# A nanobody against the helical face of an Hpt domain

The nanobody covers a mostly helical surface on an Hpt domain-containing protein from Eubacteriales. There, a row of lysines borders aromatic side chains, with a short loop on one side and a further helix on the other. All structures and binding effects described here come from computation, and none has been measured.

Target: MTLQECYEKLGGDYGAVSSRLPSEKFIQKYVLKFAEDKTMELLESSFEGGNFDEAFRAAHTIKGMCQNLSFARLEKSSSALTEALRGGRSPEAPELLQRVREDYELTADTIKEYKSGL

Starting nanobody: QVQLQESGGGSVQAGGSLKLSCAASGRISDIDAMGWFRQAPGQDREFVATIYDDDDTDYADSVKGRFTISRDNAKNTGYLQMNSLKPEDTAVYYCAAIPLFRAPSGSRLYYWGQGTQVTVSS

Numbering is sequential along each chain, without an antibody scheme. Initially, the binder's CDR2 aspartates face target Lys25, Lys29 and Lys33, while CDR3 lies across target Tyr30, Met65 and Asn68. Each trial mutates the working design, the best so far, and is compared with it.

## CDR2 and CDR3 around the target's lysines

In trial 1, the Tyr52Ser/Ala103Val variant, modelled in complex with the target, is seemingly a stronger binder. Binder Tyr52 lay against target Phe26, Lys29 and Tyr30. Serine gives up Phe26 but hydrogen-bonds to Tyr30, suggesting that a small polar group suits this spot. Val103, like the alanine before it, only grazes the target. Both mutations enter the working design.

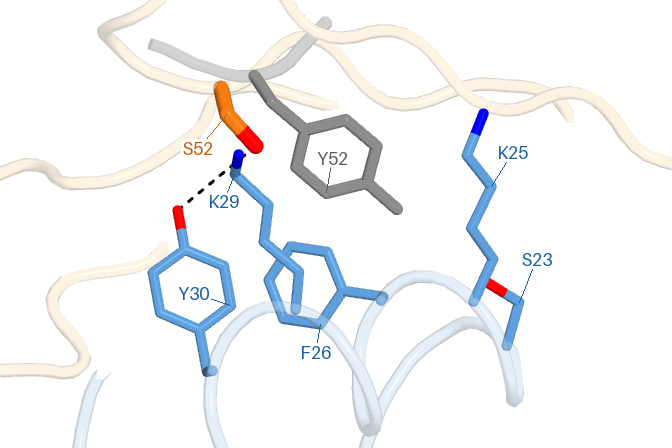
Tyr52Ser near target Phe26, Lys29 and Tyr30, with the old side chain gray, the new one orange and target residues blue. Dashes in these pictures mark polar contacts in a single prediction; the discussion ignores those that don't recur across predictions.

Trial 2, Asp56Tyr/Phe101His, probably impairs predicted binding severely. Neutral tyrosine touches target Lys25 but cannot replace the aspartate's salt bridges to Lys25 and Lys29. Binder Phe101 nestled among target Tyr30, Lys33, Phe34, Met65 and Leu69, whereas the more polar histidine merely brushes Lys33. Either loss could explain the result.

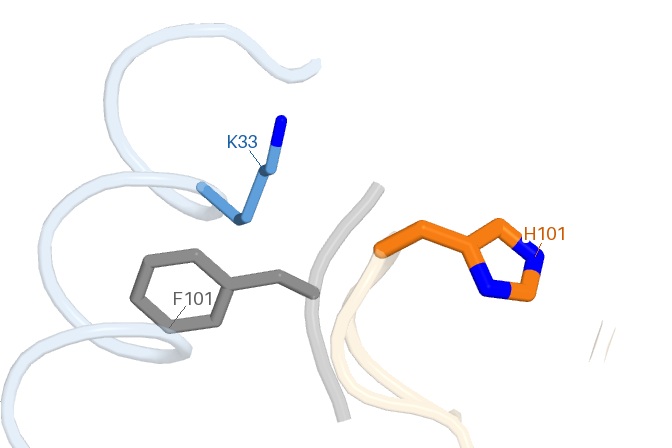
Phe101His near target Lys33, with the old binder laid onto the new pose.

Once Ser52Phe/Arg102Lys is in the sequence, in trial 3, predicted affinity is lower. Phe52 reaches target Phe26 but has no hydroxyl to bond with Tyr30. Lys102 preserves the arginine's salt bridge to target Asp37, which makes position 52 the likelier cause.

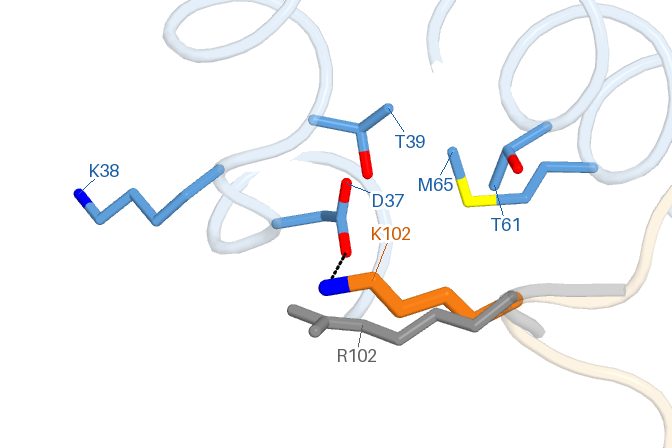
Arg102Lys beside target Asp37, Thr61 and Met65.

## The edges of the interface and the hydrophobic patch

The Asp32Thr/Ser105His variant of trial 4 is modelled as a much weaker binder. In CDR1, Thr32 still touches target Tyr30 but loses the backbone hydrogen bond to it. Binder Ser105 hydrogen-bonded to target His60 and Gln67 and rested against Lys63; the bulkier histidine only skims Gln67 and Asn68. Binder Leu100 also loses contact with Tyr30, suggesting a wider shift in CDR3.

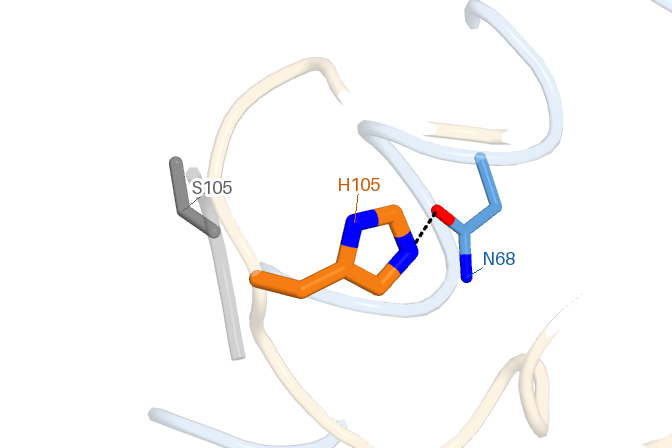
Ser105His near target Asn68, with the old binder laid onto the new pose.

In trial 5, Ile98Glu/Ser105Thr is expected to impair binding greatly. The variant cannot be placed reliably on the target, so its contacts are unknown. Binder Ile98 lay against target Phe26, plausibly a poor neighbour for a charge, although the branched threonine near target His60 may also contribute.

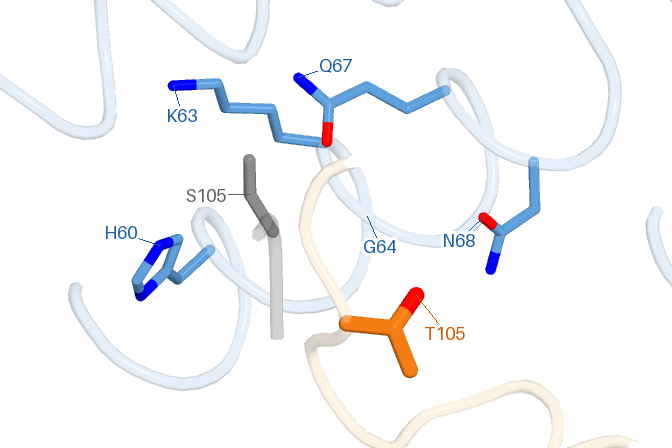
Ser105Thr near target His60, Lys63 and Gln67, with the variant laid onto the earlier design's pose.

With Phe101Ile/Leu109Val, in trial 6, computed affinity falls steeply. Ile101 retains only target Tyr30 and Met65 from the patch that phenylalanine covered. Val109 keeps target Arg20 but loses Leu21 and Asn68. Both replacements are hydrophobic, so the problem may be reach or branching close to the backbone.

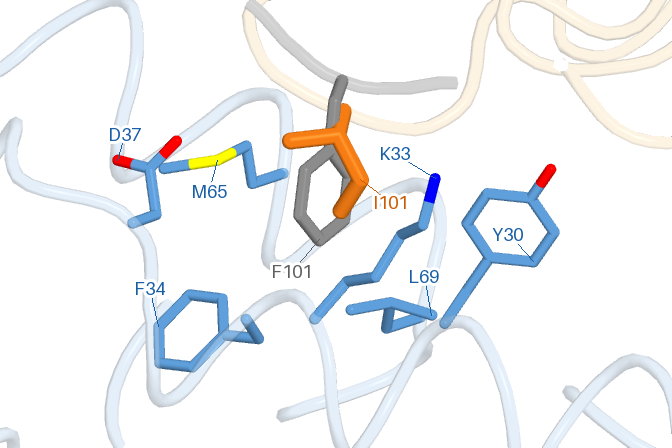
Phe101Ile among target Tyr30, Lys33, Phe34, Met65 and Leu69.

Modelled with the target, the Asp54Leu/Ser105Ala variant of trial 7 appears to bind more weakly. Leu54 forfeits the salt bridge to target Lys29 and finds no lasting replacement. Ala105 keeps the backbone bond to target His60 but, lacking a hydroxyl, loses Gln67. The hydrogen bond from binder Ser52 to target Tyr30 also disappears.

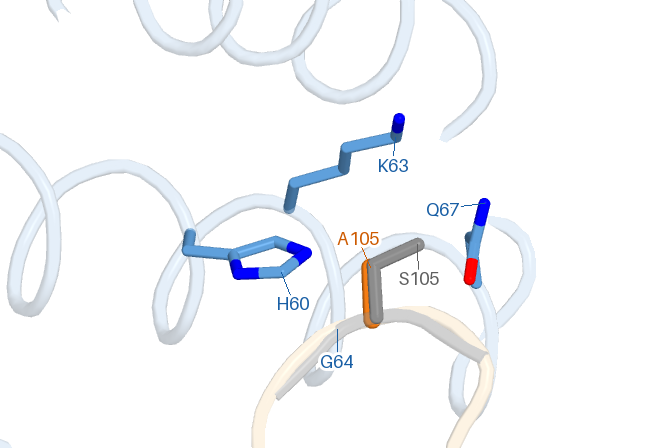
Ser105Ala beside target His60, Lys63 and Gln67.

## Around target Phe26 and Tyr30

Trial 8, Ser52Phe/Ile98Phe, probably weakens binding in the model. Phe52 spreads over target Lys25, Phe26 and Lys29, and Phe98 adds Pro22 to its contact with Phe26. However, binder residues 32, 52 and 100 all lose interactions with target Tyr30. The added aromatic surface apparently does not compensate.

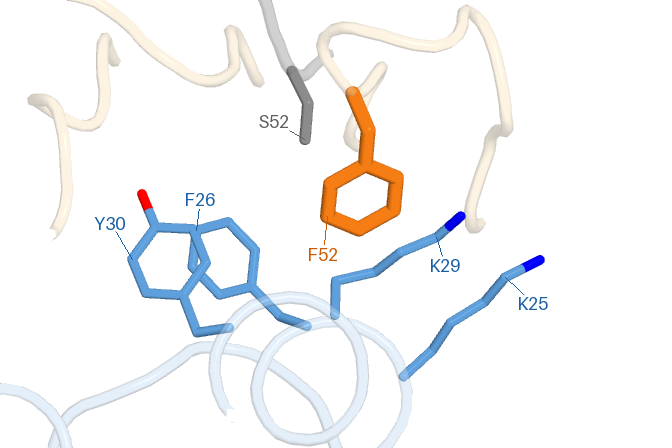
Ser52Phe beside target Lys25, Phe26, Lys29 and Tyr30.

Once trial 9 introduces Ser52Lys/Asp56Trp, predicted affinity is far lower. No dependable arrangement of the complex emerges, so only general chemistry offers an explanation. Lys52 would bring positive charge close to target Lys29, while Trp56 removes the carboxylate that paired with Lys25 and Lys29.

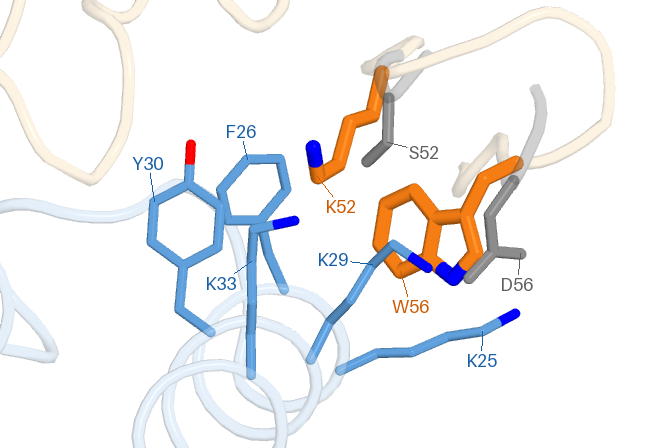
Ser52Lys and Asp56Trp near target Lys25, Lys29 and Tyr30.

The Ala33Tyr/Pro104Phe variant in trial 10 is predicted to be a much poorer binder. Binder Ala33 touched only target Phe26. Tyrosine extends to Lys29 and Tyr30, while binder Ser52 loses its bond to Tyr30, which suggests crowding. Phe104 gives up the proline's contact with target His60 and makes only a glancing one with Gly64.

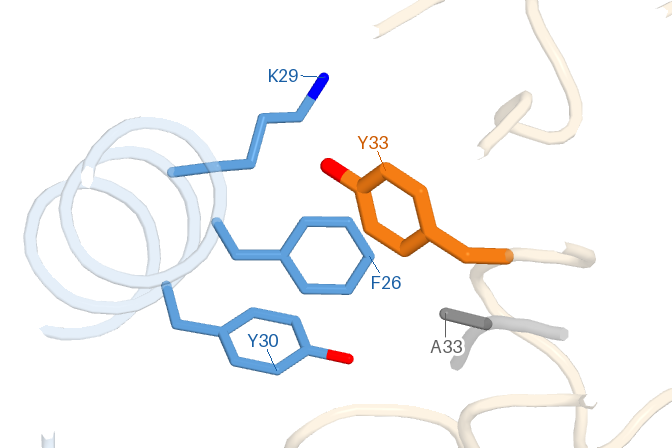
Ala33Tyr beside target Phe26, Lys29 and Tyr30.

In trial 11, Asp56Gly/Leu100Ser probably does great harm to computed binding. Glycine abandons the salt bridges to target Lys25 and Lys29. Binder Leu100 contacted target Leu21, Tyr30 and Asn68, whereas the small, polar serine scarcely reaches Asn68. Charge pairing and hydrophobic cover are lost together, so their shares cannot be separated.

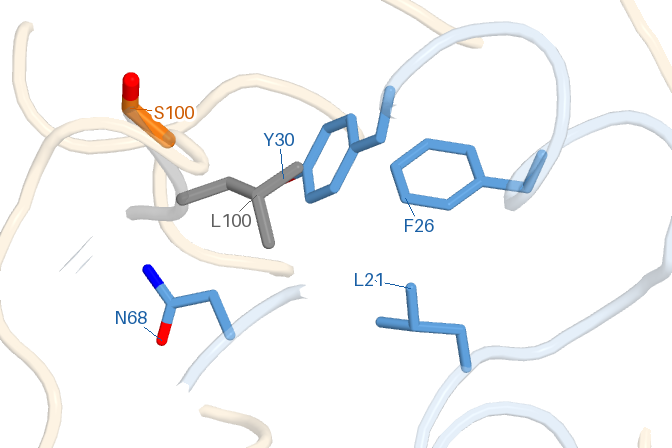
Leu100Ser near target Leu21, Phe26, Tyr30 and Asn68.

## The centre of CDR3 and its neighbours

With Ile98Leu/Phe101Trp in place, in trial 12, affinity is expected to be lower. Leu98 touches target Pro22 as well as Phe26. Trp101 keeps most of the phenylalanine's partners and hydrogen-bonds to target Asp37, though it loses Leu69, and binder Ser52 loses its bond to Tyr30. With gains as well as losses, the contacts do not clearly explain the decline.

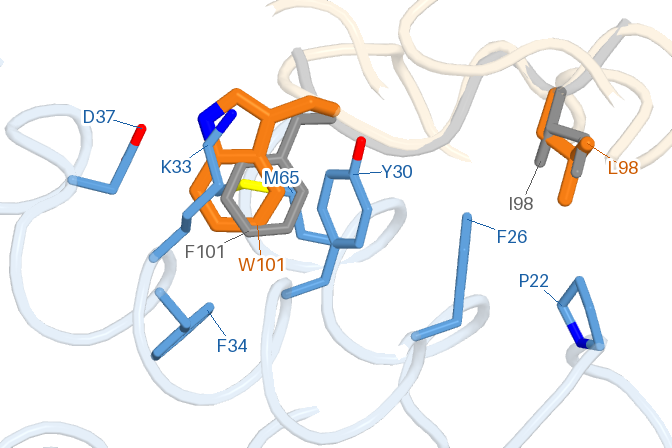
Phe101Trp and Ile98Leu with target Pro22, Phe26, Tyr30, Phe34 and Asp37.

The Pro99Asn/Phe101Leu variant of trial 13 is seemingly a stronger binder in the modelled complex. Asn99, like proline, has only marginal contact with target Asn68. Leu101 keeps target Tyr30, Lys33 and Met65 but releases Phe34 and Leu69, while binder Leu100 gains Phe26 and Leu69. A smaller side chain at 101, or a backbone freed of proline, may let the loop settle better. Both mutations are carried forward.

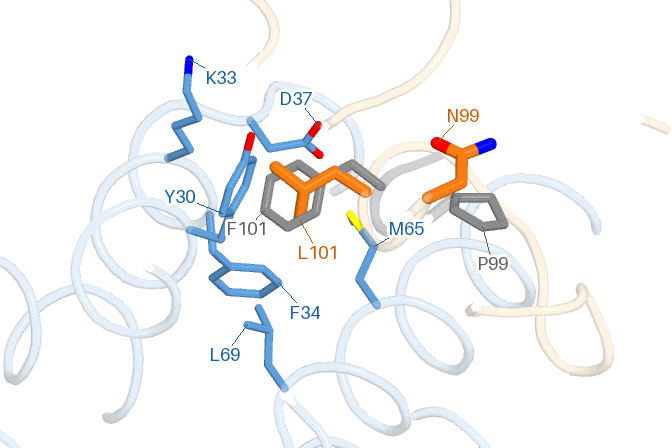
Phe101Leu and Pro99Asn with target Tyr30, Lys33, Met65 and Leu69.

Trial 14, Ala33Tyr/Tyr110Ser, is predicted to impair binding substantially. Tyr33 now meets target Leu21 and Phe26, while binder Ile98 loses Phe26 and Ser52 loses its bond to Tyr30, again suggesting crowding. Ser110 appears too short to preserve the tyrosine's hydrogen bond to the backbone of target Arg20.

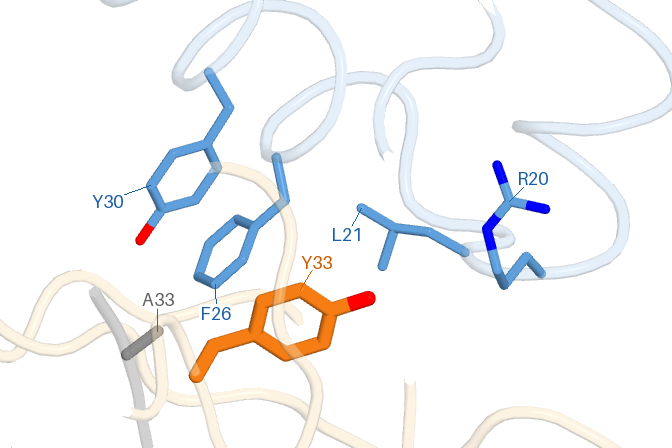
Ala33Tyr near target Arg20, Leu21, Phe26 and Tyr30.

Once Leu100Val/Pro104Asp is in the sequence, in trial 15, computed affinity is higher. Val100 retains target Phe26, Tyr30 and Leu69 and the backbone hydrogen bond to Asn68. Binder Asn99 gains its own backbone bond to Asn68, and Leu101 reaches Phe34. Asp104 has no stable partner, and it and Ser105 leave target His60. Closer seating of the loop's centre may outweigh that loss. Both mutations join the working design.

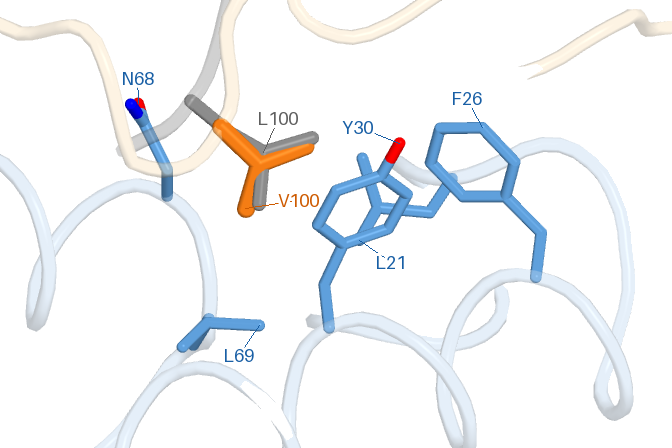
Leu100Val beside target Phe26, Tyr30, Asn68 and Leu69.

In trial 16, the Asp32Glu/Val100Phe variant is modelled as a far weaker binder. Glu32 reproduces the aspartate's contacts with target Tyr30, while Phe100 trades target Phe26 for Leu21 and Asn68. Binder Asn99 and Ser52 lose their hydrogen bonds to Asn68 and Tyr30 respectively, so the ring may be displacing its neighbours.

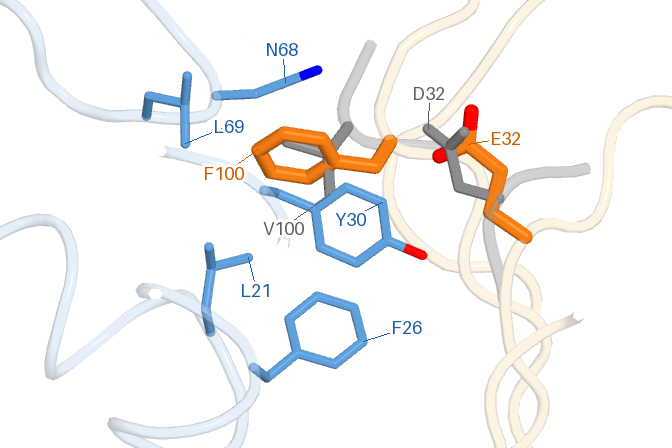
Val100Phe and Asp32Glu with target Leu21, Phe26, Tyr30 and Asn68.

## What the target asks of a binder

The best design comes from trial 15 and carries Tyr52Ser/Pro99Asn/Leu100Val/Phe101Leu/Ala103Val/Pro104Asp. It is predicted to bind far better than the starting nanobody, with a confidently modelled interface.

Final nanobody: QVQLQESGGGSVQAGGSLKLSCAASGRISDIDAMGWFRQAPGQDREFVATISDDDDTDYADSVKGRFTISRDNAKNTGYLQMNSLKPEDTAVYYCAAINVLRVDSGSRLYYWGQGTQVTVSS

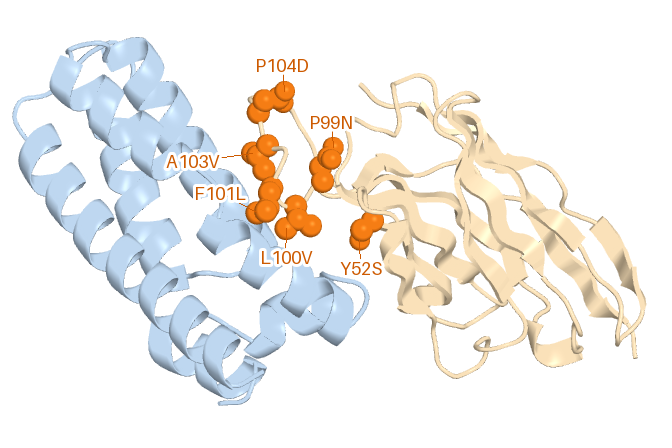
The final complex, with the target pale blue, the binder pale orange and side chains that differ from the start as orange spheres.

Because mutations came in pairs, preferences at single positions remain inferences. The predictions favor moderately sized hydrophobic side chains at the centre: binder Ile98 against target Phe26, Val100 against Phe26, Tyr30 and Leu69, and Leu101 against Tyr30, Lys33, Phe34 and Met65. Small residues suit binder positions 33 and 52, with the Ser52 hydroxyl bonding to target Tyr30.

Around this core, the predictions favor binder Asp54 and Asp56 opposite the target's lysines, Asp32 against target Tyr30, and backbone bonds from binder residues 99 and 100 to target Asn68. Leu109 and Tyr110 hold the edge at target Arg20, and framework Phe37 and Phe47 cover target Pro22. Contact with target His60 appears dispensable, although every variant replacing binder Ser105 fares worse.

The predictions argue against removing the CDR2 charges at 54 and 56, placing aromatic rings at 33, 52, 98 or 100, and putting polar residues into the hydrophobic centre. Shape appears to matter as well, since at binder position 101 leucine is favored while isoleucine and tryptophan occur only in poorer variants.